# Side chain choices for a minibinder against a Peptidase A2 domain-containing protein

A tyrosine on a strand stands out at this site, near a helix lined with leucine and isoleucine. The target is a Peptidase A2 domain-containing protein from the Parcubacteria group, possibly just one domain of it, and the binder has 63 residues and three helices. The structures and binding effects here are a computer model's informed guesses, not measurements.

Target sequence: MHGYFDAKDGRPKVSLKIKGRKGEKVISALFDTGSQLALSLPLIDLIEIGAEISGVEGVTYADRRTGAEYLFDVKVMLDGRERDVQANLIPDPSAEEAIIGTPLFDPYVVVIDFKNKSLGLLSEEEIAKLDRKKTPKEHEPPHEGRLFSKRGK

Starting binder: SKEEFEKRIDEIMEYFEEQDEYADSGEGKFSEEEKKEAKESFREIFKDEKYLERFYEKIEELR

Computed backbone of the complex, before any changes:
Amino acid sequence: MHGYFDAKDGRPKVSLKIKGRKGEKVISALFDTGSQLALSLPLIDLIEIGAEISGVEGVTYADRRTGAEYLFDVKVMLDGRERDVQANLIPDPSAEEAIIGTPLFDPYVVVIDFKNKSLGLLSEEEIAKLDRKKTPKEHEPPHEGRLFSKRGK
Amino acid sequence: SKEEFEKRIDEIMEYFEEQDEYADSGEGKFSEEEKKEAKESFREIFKDEKYLERFYEKIEELR
């Protein structure tokens, strides 16, 4: 699948559909390789889809203060696949843009081309096609260590 | 006013709780402590009255 670069801020983004109990909405999300949160949503989006609060997650801040953050049940359609996720609320009430993080794009090899302003999320099949276009080797098995996290799930 | 603020916070919480598929079954997904903490975070978010008004109006529109 392909994302895009926002013409106004120059940052890589993906379009996805979010679903709650009252409706669904197509949103644009910042593609953030620095986020360990699957999906972070502005409150207005959570309201519009009628997302239910699924829980509160305990967190420890950098100053060792403990607190709690909301979790919401959201269905996400990304790359033609529907996934149930727990989304975090973006605590800034002025936020208008969602953020997608590593748990949602973990199954892909991600290519960010800043020169040509493109973002690709490549499946294993798509990667295999790219490898066949290089100089072929007689005995090169499919190789995961180069294309996926070595942590394994 | 403080009473109106708390009423609107309660209504925002109720909006999200009404989406809970199991709310009527008595199957507790959240402790009362978790609900209290969630509500407190909404109070923090809505310190700026323009956001409380915007989000409350959106909820009323969707009802």
């Amino acid at each position: 699948m392909h994302g895009y670069f926002d013409a106004k801020d120059g940052r890589p983004k993906v379009s996805l559909k979010i679903k709650g109990r009252k409706g669904e909405k197509v949103i644009s999300a910042l593609f953030d390789t620095g986020s360990q949160l699957a999906l972070s949503l502005p409150l207005i989006d959570l309201i519009e889809i009628g997302a239910e609060i699924s829980g509160v997650e305990g967190v420890t801040y950098a100053d060792r203060r403990t607190g709690a953050e909301y979790l919401f049940d959201v269905k996400v359609m990304l790359d033609g696949r529907e996934r149930d996720v727990q989304a975090n609320l973006i605590p800034d009430p002025s936020a208008e843009e969602a953020i997608i993080g590593t748990p949602l794009f973990d199954p892909y090899v991600v290519v960010i081309d800043f020169k040509n302003k493109s973002l690709g999320l490549l499946s294993e099949e798509e990667i295999a096609k790219l490898d066949r276009k290089k100089t072929p080797k007689e005995h090169e098995p499919p190789h995961e260590g180069r294309l996926f996290s070595k942590r394994g799930k | 006013s403080k009473e109106e603020f708390e009423k609107r916070i309660d209504e925002i919480m109720e909006y999200f709780e009404e989406q809970d598929e199991y709310a009527d079954s008595g199957e507790g997904k959240f402790s009362e402590e978790e609900k209290k903490e969630a509500k407190e975070s909404f109070r923090e978010i809505f310190k700026d009255e323009k956001y409380l008004e915007r989000f409350y109006e959106k909820i009323e529109e969707l009802r």

The binder's first helix meets the target around I47 and I53, its second lies against target Y70, and its third covers target L43, I44 and I47. Each candidate carries replacements in the binder and is compared with the reference, the best design so far, which is initially the starting binder.

## F16->L + L62->R

What happens with F16->L + L62->R, in the first and third helices? The candidate is predicted to bind worse, and the reference stays.

Binder F16 rests among target L43, L46, I47, I53 and F72, while binder L62 touches target I47 and E48. Leucine offers less surface than the ring, and arginine brings charge to a partly nonpolar spot. Either could matter, but the model finds no convincing placement for this candidate.

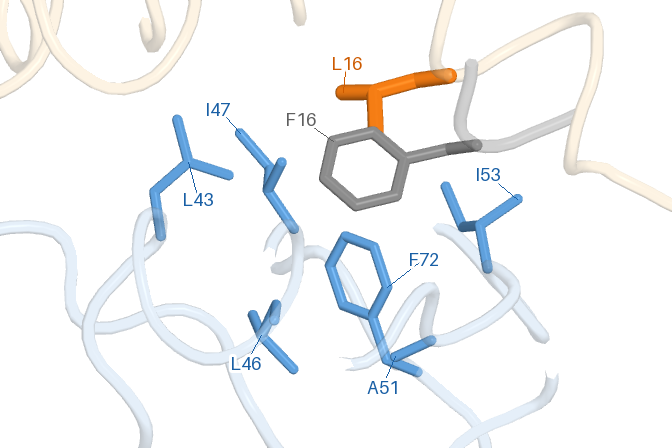
F16->L beside target L43, L46, I47, A51, I53 and F72, with the old side chain gray, the new one orange and target residues blue. These views use one predicted model apiece and draw its polar contacts as dashes; a bond that most other predictions lack is treated as absent in the text.

## D20->R

How does D20->R, a charge reversal in the first helix, fare? It is expected to hurt and is dropped.

Binder D20 sits near target E52, another negative charge, so arginine looks attractive on paper. Yet the predicted complex becomes uncertain, and the contacts do not say why. Complementary charge alone is evidently not enough here.

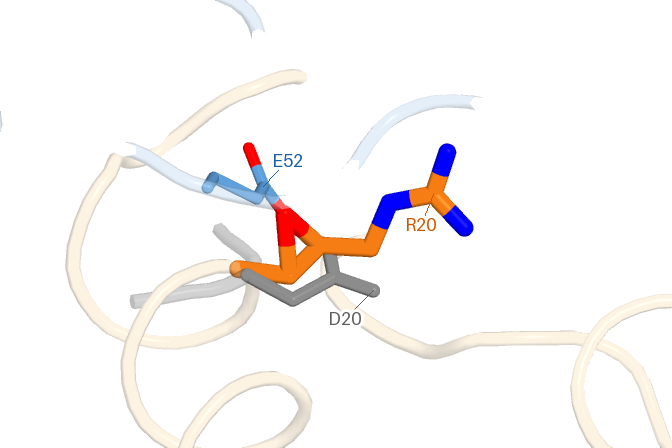
D20->R next to target E52.

## F30->S + K39->P

What follows from F30->S + K39->P, in a loop and the second helix? The pair is predicted to be harmful, so neither is kept.

Binder F30 covers target I53, S54 and G55, and binder K39 makes a backbone hydrogen bond to target Y70. Serine gives up the ring's surface, while proline lacks a backbone NH and tends to disrupt helices. With no reliable bound structure, both remain suspects.

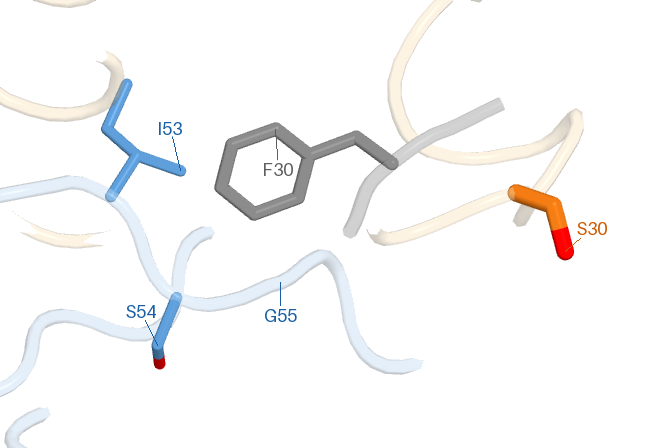
F30->S by target I53, S54 and G55, with the candidate laid onto the reference's pose.

## F30->P + F55->R

And F30->P + F55->R, which exchanges two aromatic rings? This candidate is predicted to bind worse and is set aside.

Proline stiffens the binder loop that covers target I53 to G55. Binder F55, in the third helix, lies on target L43, I44 and I47, which offer arginine no compensating charge. The model cannot settle on an arrangement, and the two effects cannot be separated.

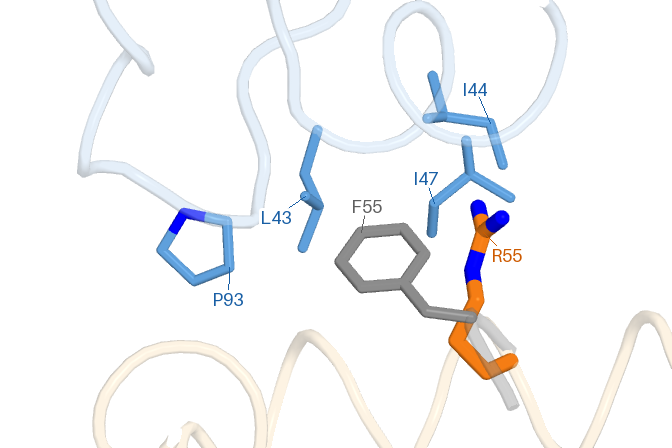
F55->R near target L43, I44, I47 and P93, with the candidate superimposed on the reference's pose.

## F55->V

What does F55->V do in the third helix? It is predicted to bind far better, and this candidate becomes the reference.

Binder V55 keeps target L43 and I47 but lets go of I44. Binder Y51 now reaches target L43, and binder F16 forms a backbone-to-backbone hydrogen bond with target I53, although binder Q19 leaves target K22 and G50. A compact nonpolar side chain may let the helices seat better than the bulky ring does.

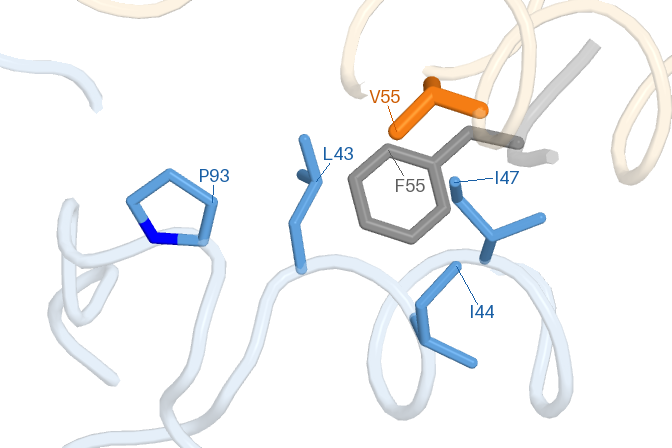
F55->V with target L43, I44, I47 and P93.

## F16->I

Where does F16->I, in the first helix, lead? It is expected to hurt, so phenylalanine stays.

Binder I16 still touches target I47 and I53, but loses L43, L46, F72 and the backbone bond to I53. Binder Y15 also loses its hydrogen bond to the backbone of target I47, though new bonds appear elsewhere. Isoleucine probably cannot fill the space that a broad ring occupies.

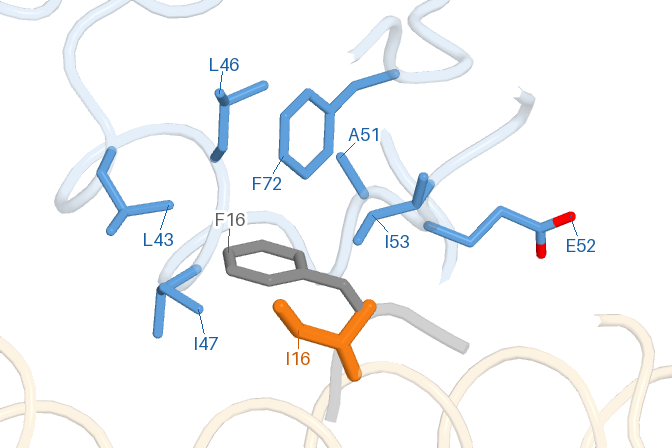
F16->I among target L43, L46, I47, A51, E52, I53 and F72.

## Q19->K + S41->A

What comes of Q19->K + S41->A, in the first and second helices? Binding is predicted to be far worse, and the reference is unchanged.

Binder Q19 touches target E52 and shares a backbone hydrogen bond with it; lysine substitutes a salt bridge. Binder S41 only grazes target Y61, A68 and E69, whereas alanine rests on Y70. Meanwhile, binder M13 and F42 lose target Y70. An exposed salt bridge may be poor payment for that packing, though neither replacement is isolated.

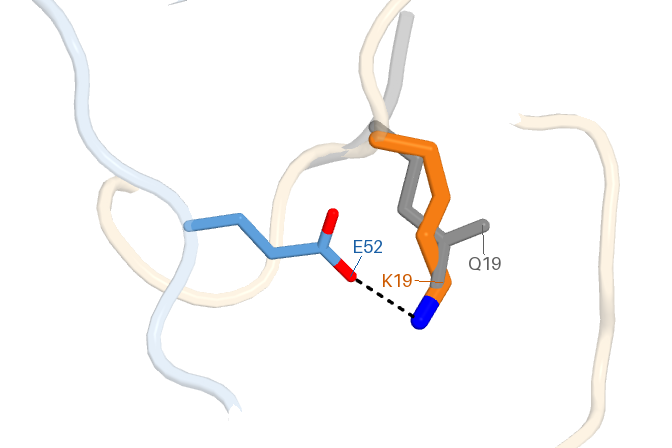
Q19->K beside target E52.

## L62->I

How much does L62->I, a swap of isomers in the third helix, matter? The candidate is predicted to bind worse, and leucine remains.

Binder I62 keeps target I47 and E48 and adds K22, so the local contacts do not explain the result. Farther away, binder F16 loses its backbone bond to target I53. Branching close to the backbone may subtly alter how the binder sits.

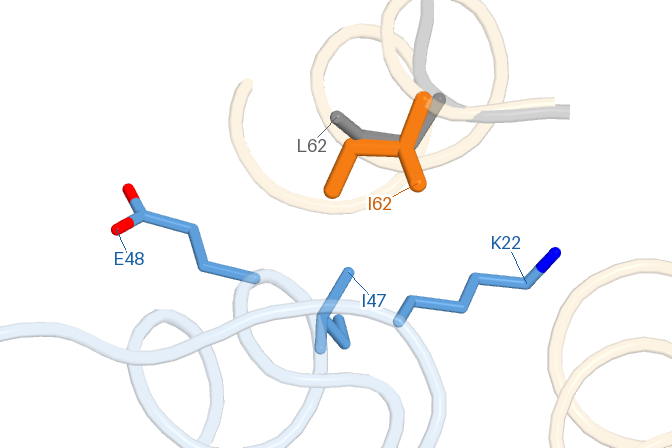
L62->I with target K22, I47 and E48.

## A38->T + I45->V

What about A38->T + I45->V, both in the second helix? Together they are expected to hurt greatly and are discarded.

Binder A38 fits against target V56, A68 and Y70, and binder I45 against target L89 and P91. Threonine may crowd the first spot, valine may fall short at the second, and neither favors helices. These remain guesses, since no dependable complex emerges.

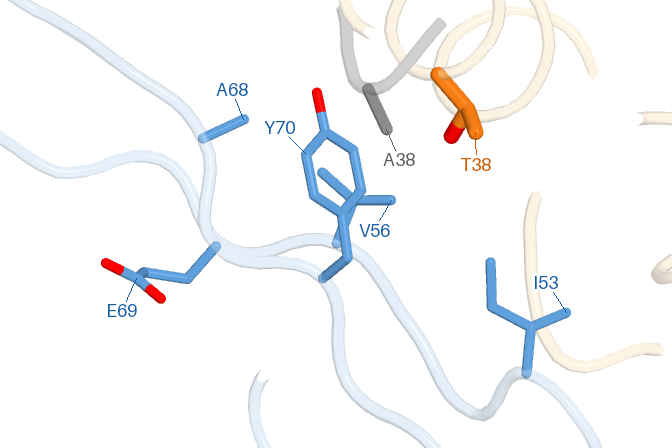
A38->T near target I53, V56, A68, E69 and Y70.

## Q19->R + I59->Y

How does the binder take Q19->R + I59->Y, in the first and third helices? The pair is predicted to be very harmful, and the reference stands.

In the reference, binder Q19 meets target E52 and binder I59 meets target I47. Arginine could in principle pair with the glutamate, while tyrosine adds bulk to a nonpolar contact. The candidate's position on the target is unresolved, so the cause is too.

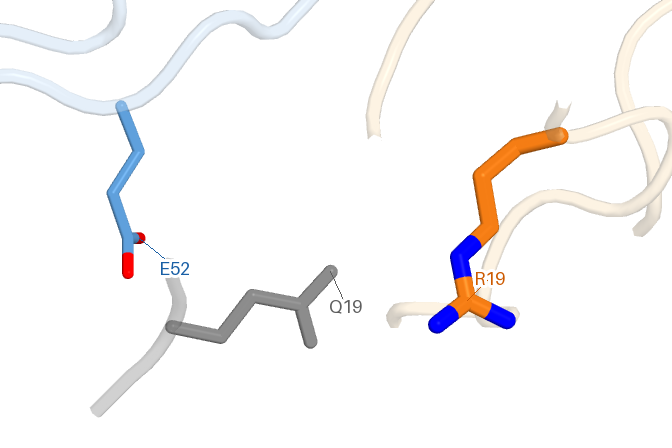
Q19->R by target E52, with the candidate overlaid on the reference's pose.

## F16->K + A38->W

What is the effect of F16->K + A38->W, in the first and second helices? This candidate is predicted to bind far worse and goes no further.

Lysine puts a charge where binder F16 meets the nonpolar cluster around target I47, I53 and F72. Tryptophan needs much more room than binder A38 takes beside target V56, A68 and Y70. Either could explain why the model finds no trustworthy fit.

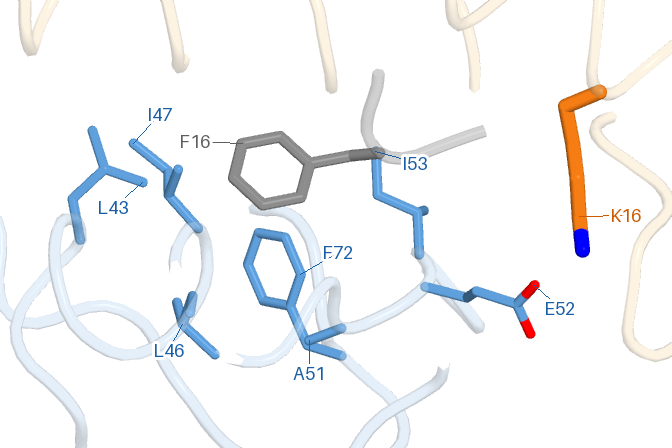
F16->K among target L43, L46, I47, A51, E52, I53 and F72, with the candidate placed on the reference's pose.

## D20->I + I45->M

Where do we land with D20->I + I45->M, in the first and second helices? The pair is expected to help, and both join V55 in the new reference.

Binder D20 has a backbone hydrogen bond to target E52; isoleucine instead lies against target I53, G55 and Y70. Binder M45 retains target L89 and P91 and also reaches L43.

The binder shifts: its Q19 bonds to the backbone of target I53, and its A23 and E34 meet target S54 and A68, respectively. Binder M13 leaves target Y70, and binder Y15 loses its bond to target I47. Added nonpolar coverage plausibly helps, but the credit belongs to the pair.

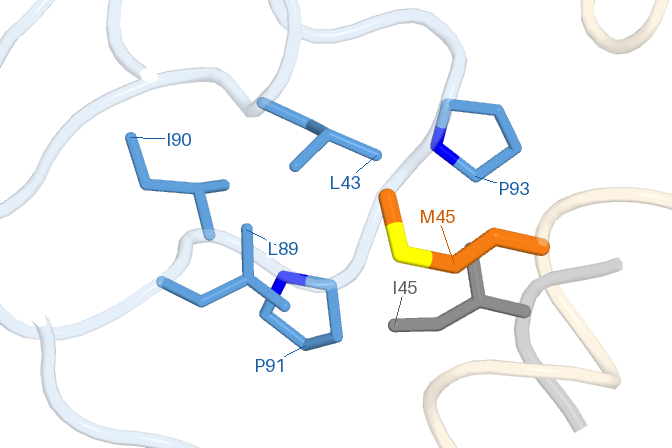
I45->M with target L43, L89, I90, P91 and P93.

## F16->L

What does F16->L do by itself in this reference? It is predicted to bind far worse, so F16 is retained.

The binder's ring now sits against target I47, I53 and F72, whereas leucine holds no lasting contact. Binder Q19 also loses target E52 and its bond to I53. As with isoleucine, nonpolar character seems insufficient without the ring's size and shape.

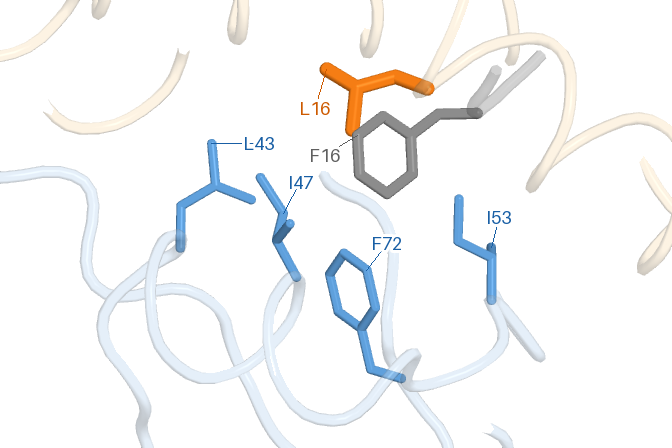
F16->L beside target L43, I47, I53 and F72.

## K35->Q + L62->R

How does K35->Q + L62->R, in the second and third helices, compare? The combination is predicted to be strongly harmful and is not adopted.

Binder K35 leans on target V56, while glutamine merely brushes Y70. Binder R62 trades leucine's contacts with target K22 and I47 for I44 and a salt bridge to D45, but approaches the positive target K25. Binder I20 also loses target I53. Repulsion and lost packing may outweigh the bridge, though either replacement could be responsible.

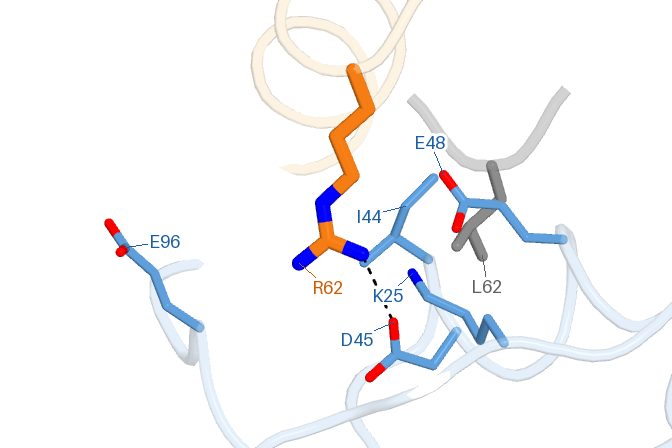
L62->R near target K25, I44, D45, E48 and E96, with the reference laid onto the new pose.

## Q19->M

What changes with Q19->M in the first helix? It is expected to hurt a great deal, and glutamine stays.

Methionine touches target E52, I53 and F72, but its side chain cannot reproduce glutamine's hydrogen bond to the I53 backbone. The binder moves, with its F16 losing target I53 and F72 and its I20 losing target I53. The amide may keep this helix aligned, and methionine may compete for the ring's space.

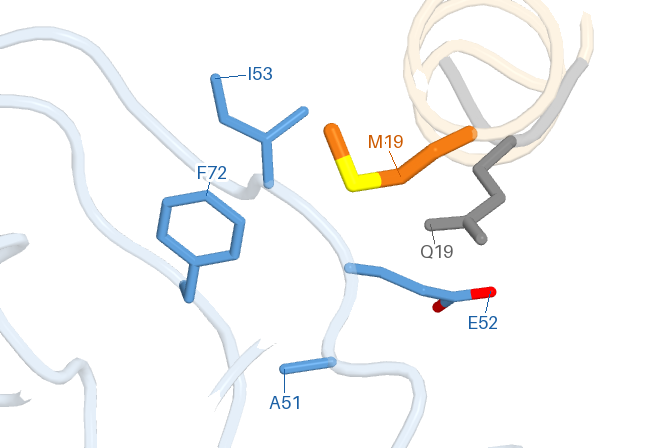
Q19->M by target A51, E52, I53 and F72, with the reference superimposed on the new pose.

## S41->T

What does S41->T, one added methyl group in the second helix, do? The candidate is predicted to bind far worse and is dropped.

Binder S41 hydrogen-bonds to target E69; threonine rests against Y70 instead. Binder Y51 gains target L43, but binder F16 loses target F72. The methyl may turn the hydroxyl away from its partner and disturb the fit farther along.

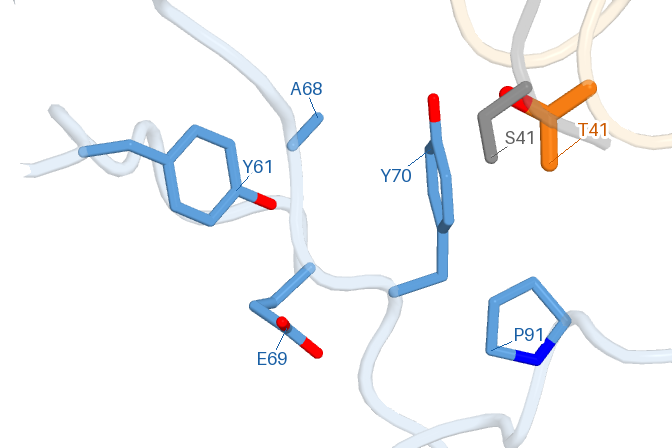
S41->T with target Y61, A68, E69, Y70 and P91.

## S41->T + D48->N

And with S41->T + D48->N, which also neutralizes a loop residue? Predicted binding is far worse, so the reference holds.

Binder T41 touches and hydrogen-bonds to target Y70, again without the E69 bond. Binder D48 has no persistent target partner, and asparagine only skims target P93. Binder F16 gains target L43 but loses I53 and F72. Since threonine alone is also predicted to hurt, it is the likelier cause.

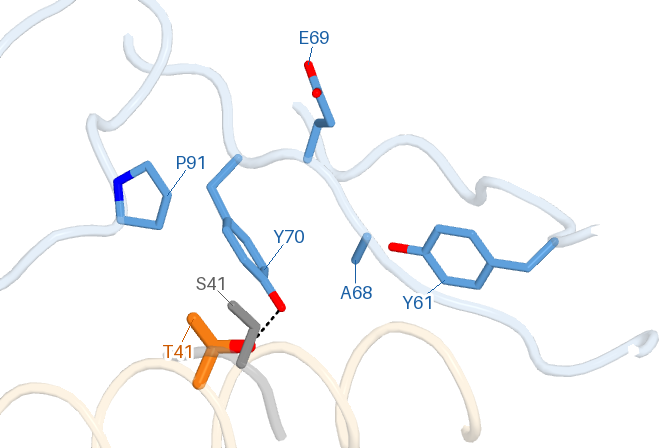
S41->T, in the candidate with D48->N, beside target Y61, A68, E69, Y70 and P91.

## What this target wants from a binder

The best design carries D20->I + I45->M + F55->V. It is predicted to bind far better than the starting binder, and the model is confident of its interface.

Final binder: SKEEFEKRIDEIMEYFEEQIEYADSGEGKFSEEEKKEAKESFREMFKDEKYLERVYEKIEELR

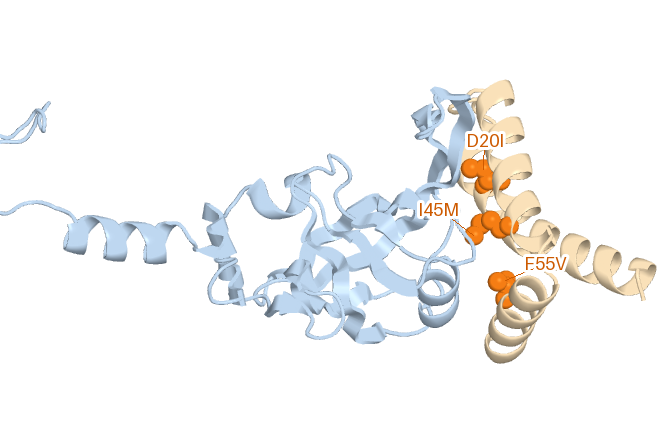
The whole final complex, with the target pale blue, the binder pale orange and side chains that differ from the start as orange spheres.

The predictions favor nonpolar side chains sized to each spot. Binder position 16 suits phenylalanine, against target I47, I53 and F72, and position 55 suits compact valine, against target L43 and I47. Isoleucine at binder position 20, by target I53 and Y70, and methionine at 45, by target L43, L89 and P91, are favored as a pair. Leucine is preferred at binder position 62. Binder F30, A38, F42, F46 and I59 add packing, although none is tested alone.

Among polar residues, the predictions favor binder Q19, bonded to the backbone of target I53, and binder S41, bonded to target E69. Binder K58 supplies an untested salt bridge to target E48.

They argue against aliphatic side chains at binder position 16, a bulky ring at 55, methionine at 19 and threonine at 41. They also give no support to adding positive charge simply because a target acid is near: every candidate with a new lysine or arginine is predicted to bind worse, though most carry a second replacement.